Fitting a minibinder to a pentatricopeptide repeat protein

How can a small helical protein cover a surface that mixes oily and charged side chains? This site on a pentatricopeptide repeat-containing protein from Forsythieae has aromatic and aliphatic groups on its helices, with charged groups nearby. A binder must shield the former from water without leaving the latter buried and unpaired.

Target sequence: MIFSRLVEAKAARAAKCFLEETMFEPETGCLESYIECLFENELVEEALDVFEQLKMAGHCVSLKTWNSTMLQSVKAKRVDVVWKLYGDMLEYDVVSDVDTIGYLVQAFCMENNTAKCHKTSSTGFGGRTCSEQCCLQ

Starting binder sequence: MSLYEYAREKLKEHRVKYKGSPEDREILRILEEYLDKAEKSGDPEVVESVAEIILRVLEKLDKRYEKKKKKKKKKRQ

Backbone model:
Amino acid sequence: MIFSRLVEAKAARAAKCFLEETMFEPETGCLESYIECLFENELVEEALDVFEQLKMAGHCVSLKTWNSTMLQSVKAKRVDVVWKLYGDMLEYDVVSDVDTIGYLVQAFCMENNTAKCHKTSSTGFGGRTCSEQCCLQ
Amino acid sequence: MSLYEYAREKLKEHRVKYKGSPEDREILRILEEYLDKAEKSGDPEVVESVAEIILRVLEKLDKRYEKKKKKKKKKRQ
């Protein structure tokens, strides 16, 4: 109850602290919402860690959560993670969709375009000026 | 043979192979759309990149498909 209210309120750090200070084990659906909350607060590594735990424990993770995790990995420029996630989807018999394939395409194009540093700037990734958006990588 | 031509050939081949698998055929349809879009772009680098992605995806799908096929045959022993 407390944990799910913190997640609903988008209080990612409070929810994280609650889990660290207690032995509470949320249900799958609640953990999926927590992953979304972590991503919304730009806590990418934490979200990936929770996702990995959920997957390894054998929970039935929704396609929505798989796709959201892939999208966030693209945004974080973690191309290696995107391809690993796709391999995992296939291993766990998760049915891919057009969004899934689109994220793979984006990840591959990012690899090929890193040296160009480019795109003419206009990415507008929700923030107007993100220095971490540099295409030098 | 260009990477584009090879990818088209593999997609055609897999369309027959996956006749009994609607979910795999849907992935093939999506990949074909991307290759069509890449071709219409007129940019050879885009076409080659998309063709490479397609071949990677097909390799993974095929591996899973063959694994499932072996499981079905083993059940008849």
């Amino acid at each position: 109850m407390i944990f799910s209210r913190l997640v609903e309120a988008k209080a990612a750090r409070a929810a994280k602290c609650f889990l660290e200070e207690t032995m509470f084990e949320p249900e799958t659906g609640c953990l999926e919402s927590y992953i979304e909350c972590l991503f919304e607060n730009e806590l990418v590594e934490e979200a990936l860690d929770v996702f990995e735990q959920l997957k390894m424990a054998g929970h039935c993770v929704s396609l929505k959560t798989w796709n959201s995790t892939m999208l966030q990995s693209v945004k974080a420029k973690r191309v290696d993670v995107v391809w690993k996630l796709y391999g995992d989807m296939l291993e766990y018999d998760v049915v891919s969709d057009v969004d899934t394939i689109g994220y793979l395409v984006q990840a591959f194009c990012m690899e090929n375009n890193t040296a160009k540093c480019h795109k003419t700037s206009s990415t507008g990734f929700g923030g107007r000026t993100c220095s971490e958006q540099c295409c030098l990588q | 043979m260009s990477l584009y031509e090879y990818a088209r050939e593999k997609l055609k081949e897999h369309r027959v192979k996956y006749k009994g698998s609607p979910e795999d055929r849907e992935i093939l349809r999506i990949l074909e759309e991307y290759l069509d879009k890449a071709e219409k772009s007129g940019d050879p680098e885009v076409v080659e990149s998309v063709a490479e992605i397609i071949l990677r995806v097909l390799e993974k799908l095929d591996k899973r498909y063959e694994k499932k096929k072996k499981k079905k045959k083993k059940k008849r022993q």

All structures and binding outcomes here come from computation, not experiment.

Each design modifies the best binder so far, called the reference, and is compared with it. Residues numbered up to 77 below belong to the binder, and all higher numbers to the target.

What does Lys37→Arg + Glu39→Val + Val46→Met do? The first two sit on binder helix 2 and the third on helix 3, and none holds a steady target contact.

Result: The design is predicted to improve binding and becomes the reference. Arg37 hydrogen-bonds to the backbone of target Leu136 and Gln137, Met46 rests against Cys134 and Leu136, and Tyr34 also reaches Leu136. Val39 makes no lasting contact. The wider interface may explain the gain, though no substitution is isolated.

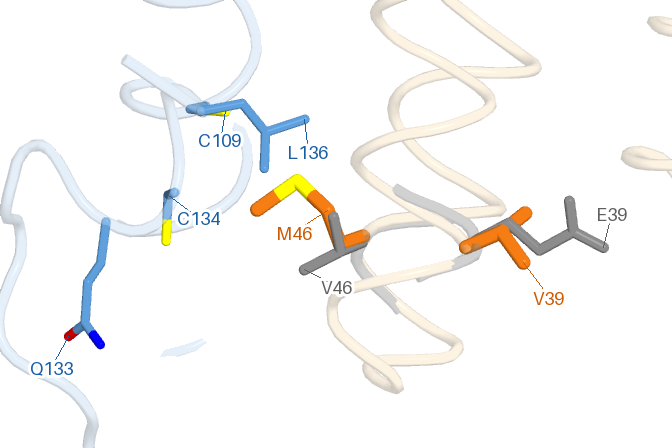
Val46→Met and Glu39→Val with target Cys109, Cys134 and Leu136, the old binder overlaid on the new pose; in close-ups, old side chains are gray, new ones orange and target residues blue. The close-ups each come from a single predicted structure, whose polar contacts are dashed; the text counts only contacts that most of the models share.

How does Ile27→Pro + Ser49→Tyr + Glu52→Arg fare? Ile27, on helix 2, touches target Ser96 and Ile101. On helix 3, Ser49 and Glu52 lie against Phe108, and Ser49 hydrogen-bonds to Asn112.

Result: It ranks far lower, with no reliable placement on the target. Proline may disrupt the helix, or tyrosine may crowd Phe108.

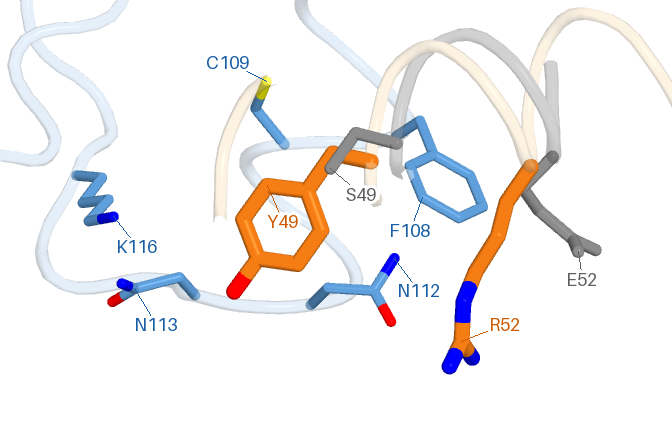
Ser49→Tyr and Glu52→Arg with target Phe108, Asn112 and Lys116.

What about Ala38→Gln + Val57→Ala + Arg64→Val? Ala38, on helix 2, grazes target Leu136. On helix 3, Val57 contacts Trp83 and Tyr86, and Arg64 contacts Leu90.

Result: This is expected to reduce affinity sharply, and the complex is uncertain. Shortening two contacting side chains plausibly removes support along helix 3.

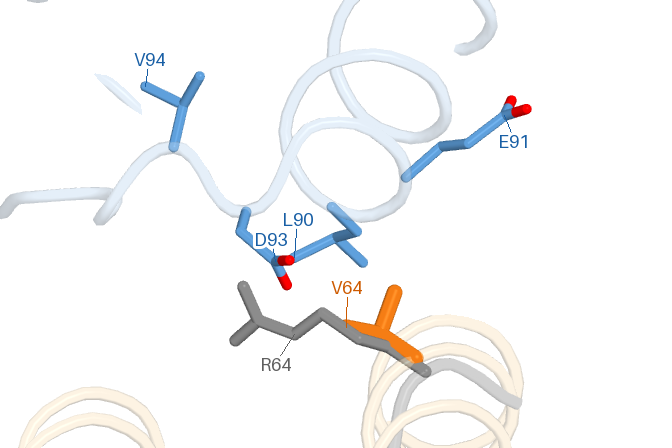
Arg64→Val with target Leu90 and Asp93, the variant overlaid on the earlier pose.

What follows from Ser49→Trp + Lys60→Tyr? Ser49 meets target Phe108 and Asn112, while Lys60, farther along helix 3, lies across Trp83 and Tyr86.

Result: The pair is predicted to impair binding severely, and no dependable pose emerges. Either ring may be too bulky for its space.

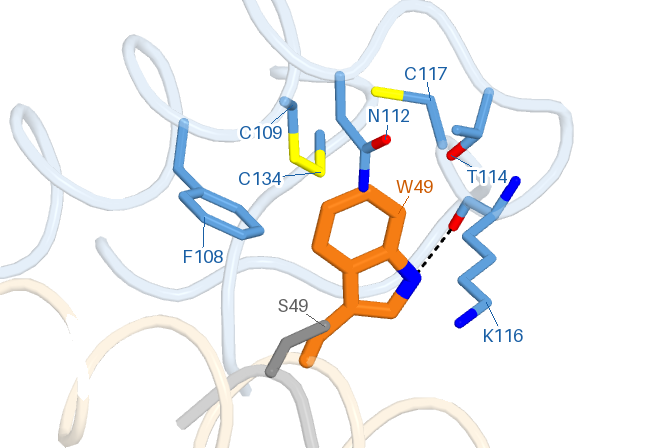
Ser49→Trp with target Phe108, Cys109 and Asn112.

What does Arg64→His do alone? In the reference, the arginine leans on target Leu90.

Result: The design ranks much lower. His64 keeps that contact and hydrogen-bonds to Asp93 and the Leu90 backbone, while Tyr34 loses Leu136. The local contacts do not explain the drop, although histidine's shorter reach and usually neutral charge may matter beside an aspartate.

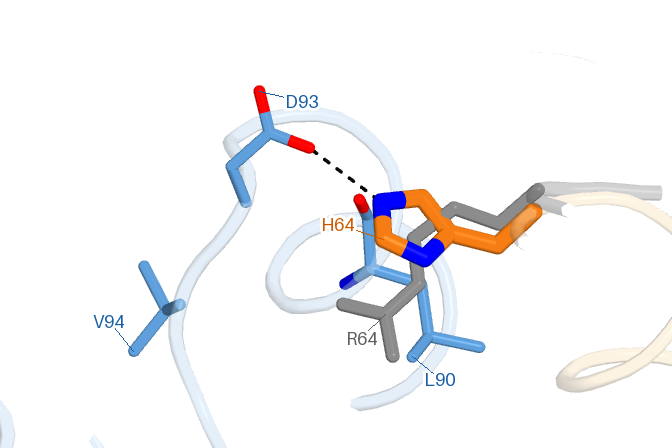
Arg64→His with target Leu90 and Asp93.

How does Arg37→Val + Glu52→His + Arg64→Tyr compare? Arg37 bonds to the target backbone at Leu136 and Gln137, Glu52 touches Phe108, and Arg64 touches Leu90.

Result: A large predicted loss of affinity comes with an unresolved pose. Valine cannot supply arginine's side-chain hydrogen bonds, but any of the three could be responsible.

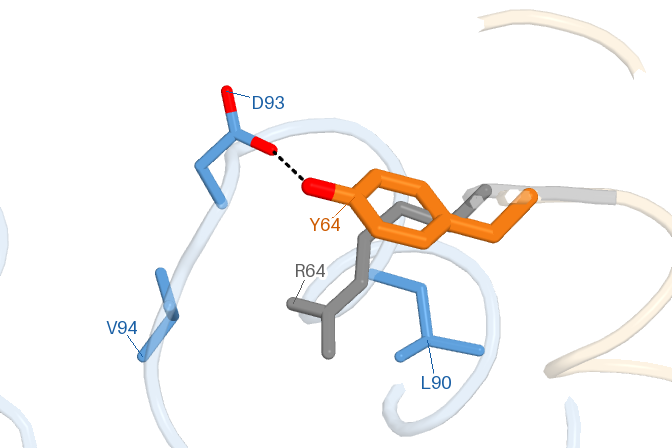
Arg64→Tyr with target Leu90, Asp93 and Val94.

What happens with Ile30→Tyr + Leu31→Phe on helix 2? Ile30 sits against target Val98 and Ile101, and Leu31 just brushes Ile101.

Result: Binding is predicted to be badly impaired, with no trustworthy arrangement. Adjacent rings may overfill this aliphatic patch or disturb the binder's own packing.

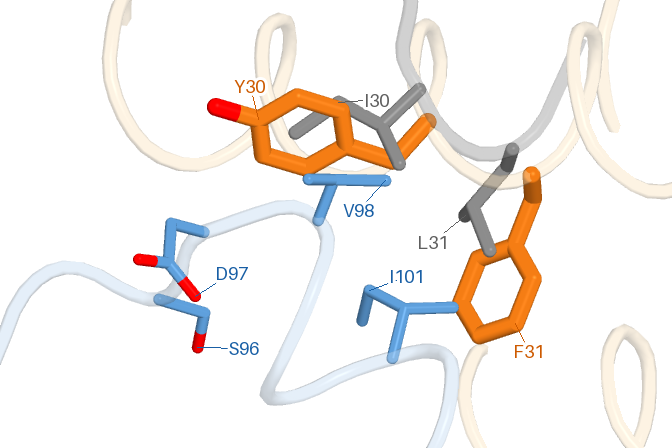
Ile30→Tyr and Leu31→Phe with target Val98 and Ile101.

What is the effect of Lys60→Val? The lysine lies over target Trp83 and Tyr86.

Result: It ranks far lower and cannot be placed with confidence. A short, branched side chain probably cannot cover the rings as lysine's long carbon chain does, and it suits a helix less well.

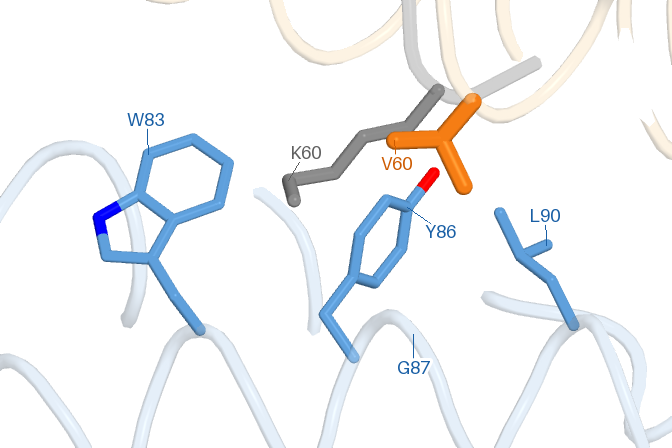
Lys60→Val with target Trp83 and Tyr86.

And Arg64→Val by itself? Arginine's contact here is target Leu90.

Result: The substitution is expected to reduce affinity greatly, again without a settled pose. As with histidine, the loss suggests that length, positive charge or both matter near Asp93.

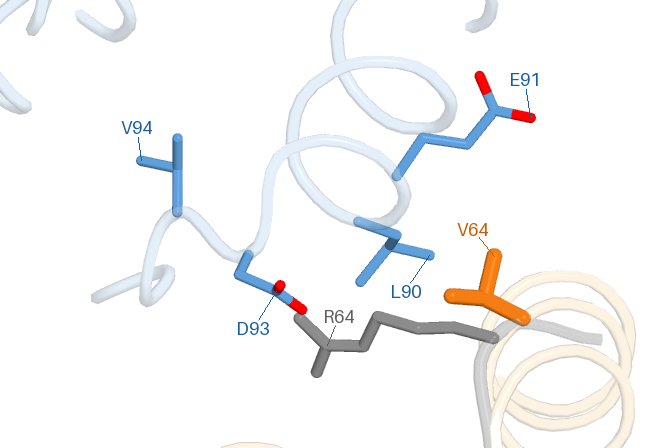
Arg64→Val with target Leu90, Glu91 and Asp93.

What does Lys60→Met do to the side chain spanning target Trp83 and Tyr86?

Result: It is expected to enhance affinity, and this design becomes the reference. Met60 keeps both contacts, and Ile30 gains Asp97. Methionine likely preserves the flexible reach that valine lacks while removing a charge from beside the rings.

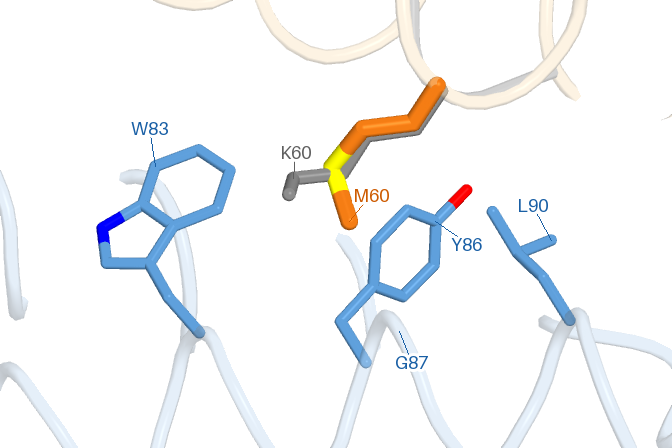
Lys60→Met with target Trp83, Tyr86 and Leu90.

How does Val57→Ala fare alone? This valine meets the same target pair, Trp83 and Tyr86.

Result: The design ranks much lower. Ala57 has no persistent contact, and Leu61 loses Leu90. Removing two methyl groups probably leaves a gap that loosens neighbouring packing.

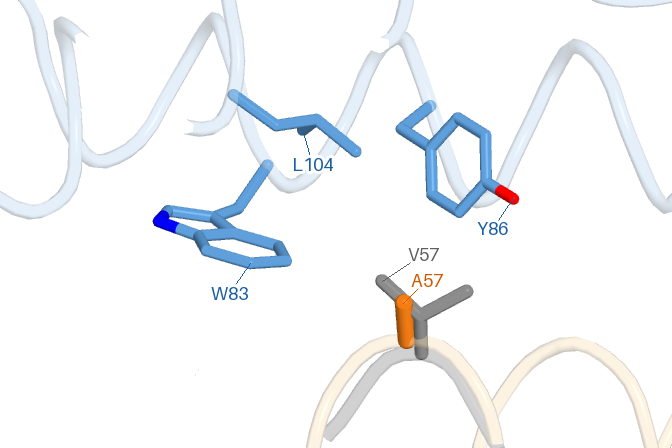
Val57→Ala with target Trp83, Tyr86 and Leu104.

What about Glu23→Lys + Ile30→Val on helix 2? Glu23 touches target Val95, and Ile30 touches Asp97, Val98 and Ile101.

Result: Together they are predicted to impair binding markedly. Both keep their partners, and Lys23 adds a hydrogen bond to the Asp93 backbone. Glu26 reaches Val95 and Leu31 reaches Ile101, but Val57 loses Trp83. That loss may matter, though the contacts give no clear explanation.

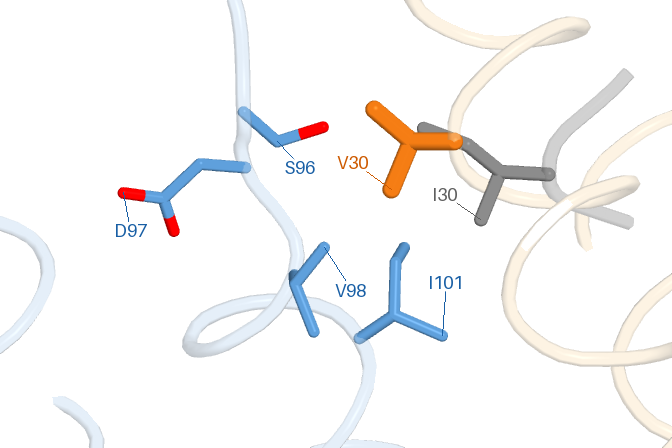
Ile30→Val with target Asp97, Val98 and Ile101.

What comes of Ile27→Lys + Pro44→Glu + Arg64→His? Ile27 touches target Ser96, while Pro44, on helix 3, has no regular partner. In this reference, Arg64 contacts Leu90, bonds to its backbone and forms a salt bridge with Asp93.

Result: Expected affinity falls steeply. Lys27 meets Leu90, Glu44 stays unengaged, and His64 keeps only a hydrogen bond in place of the salt bridge. Glu23 loses Val95, and Lys68 loses its own bridge to Asp93. Weaker charge pairing is a plausible cause.

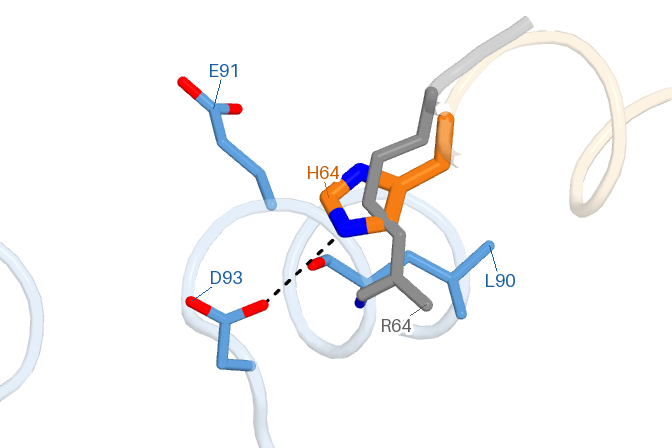
Arg64→His with target Leu90, Glu91 and Asp93.

How does Ser49→Met + Arg56→Ser perform on helix 3? Ser49 adjoins target Phe108, and Arg56 lies on Trp83.

Result: It ranks far lower. Met49 touches Phe108 and Cys109, and Ser56 still meets Trp83, so the contacts alone do not account for this. Serine may cover the ring poorly, or methionine may crowd its site.

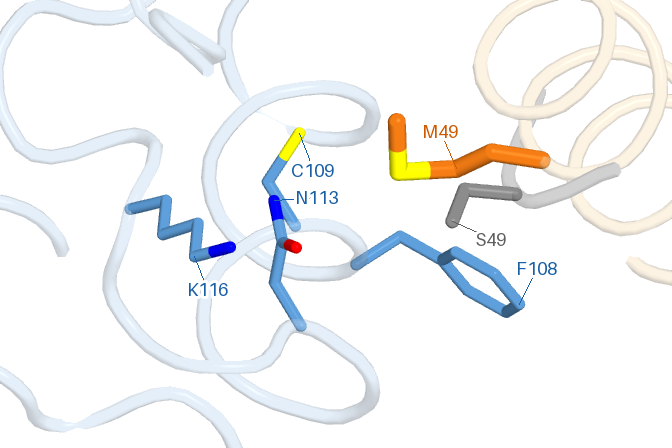
Ser49→Met with target Phe108 and Cys109.

What does Glu26→Met + Ile53→Val bring? Glu26, on helix 2, lacks a stable contact. Ile53, on helix 3, sits against target Val105 and Phe108.

Result: The pair is predicted to improve binding and is carried forward as the reference. Met26 skims Val95 and Ser96, and Val53 adds Leu104. Leu31 gains Ile101, and Tyr34 bonds to the Gly102 backbone but loses Val105, while Met46 loses Cys134. A smaller residue 53 may let the helices settle closer, although either substitution could supply the gain.

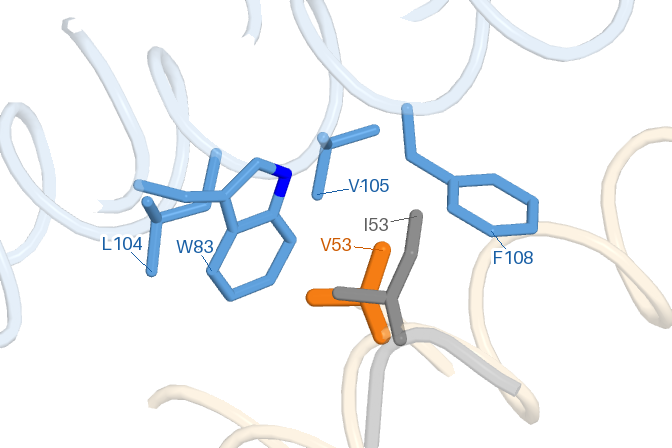
Ile53→Val with target Leu104, Val105 and Phe108.

What happens with Ile30→Val + Arg64→His? Ile30 meets target Asp97, Val98 and Ile101, and Arg64 touches Leu90 and pairs with Asp93.

Result: This is expected to reduce affinity substantially. Val30 loses Asp97, Arg56 loses Phe108, and both salt bridges to Asp93 disappear, although His64 hydrogen-bonds there and touches Leu90 and Glu91. Histidine was costly alone, so valine's share is unclear.

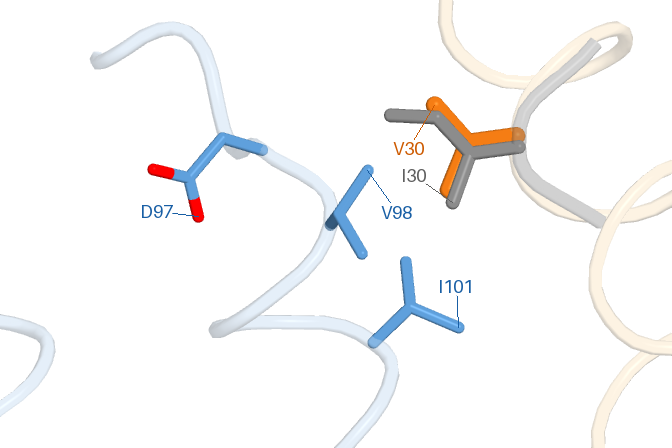
Ile30→Val with target Asp97, Val98 and Ile101.

How does Arg56→Trp + Met60→Tyr compare? Arg56 lies against target Trp83 and Phe108 and forms a salt bridge with Glu111. Met60 covers Trp83 and Tyr86.

Result: The design ranks far lower, and its pose is uncertain. Tryptophan cannot form that bridge, and rigid rings may fit this aromatic surface less well than flexible chains.

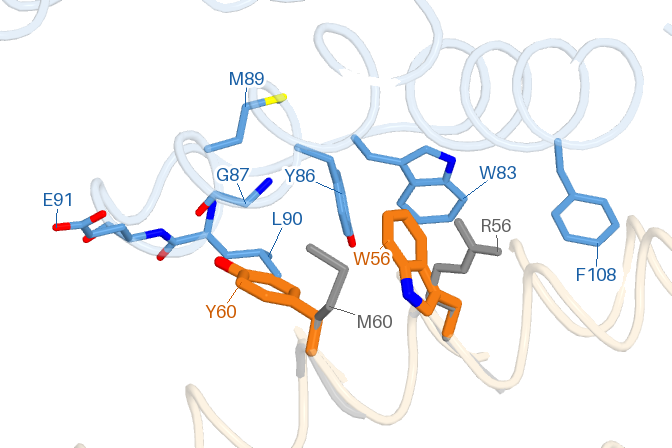
Met60→Tyr and Arg56→Trp with target Trp83, Tyr86 and Phe108, the variant overlaid on the earlier pose.

What does Val47→Ile do? This helix 3 valine has no steady target partner.

Result: Predicted binding is essentially unchanged, and the reference stays. Ile47 also stays clear of the target, which probably explains the indifference, though Met46 loses Cys109.

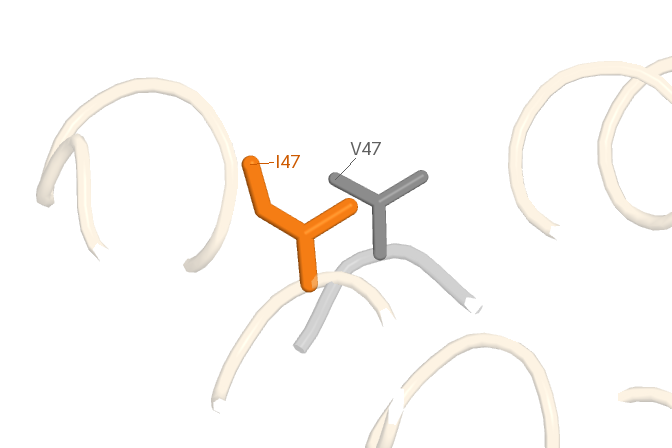
Val47→Ile, with no target residue close enough to draw.

The best design overall carries Glu26→Met + Lys37→Arg + Glu39→Val + Val46→Met + Ile53→Val + Lys60→Met. It ranks far higher than the start, and its interface is modelled with confidence.

Final binder sequence: MSLYEYAREKLKEHRVKYKGSPEDRMILRILEEYLDRAVKSGDPEMVESVAEVILRVLEMLDKRYEKKKKKKKKKRQ

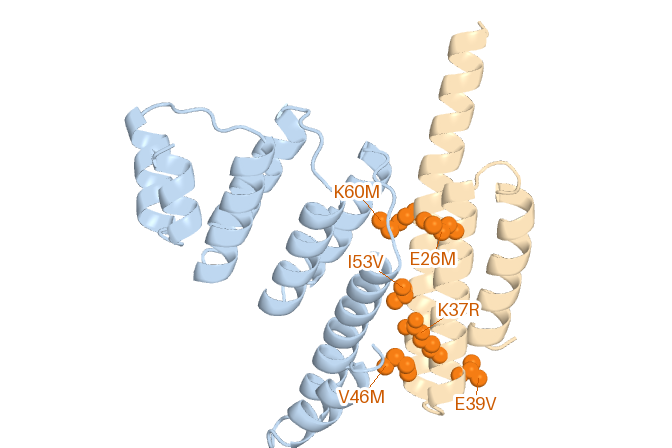
The final complex, with the target pale blue, the binder pale orange and side chains changed from the start as orange spheres.

The predictions favor a closely fitted nonpolar centre bordered by charge pairs. On helix 3, they favor valine over alanine at 57 and long, flexible methionine at 60, both against target Trp83 and Tyr86. Val53 fits against Leu104, Val105 and Phe108. On helix 2, Ile30, Leu31 and Tyr34 cover the patch around Val98 and Ile101, with Tyr34 adding backbone hydrogen bonds. At the border, Arg64 and Lys68 pair with target Asp93, Arg56 with Glu111, and Glu45 with Lys116.

The clearest things to avoid, judged by single substitutions, are alanine at 57, valine at 60, and histidine or valine at 64. Larger residues at 49, aromatic rings at 30, 31, 56 or 60, and valine at 30 appear only in lower-ranking combinations, so the case against each is less certain.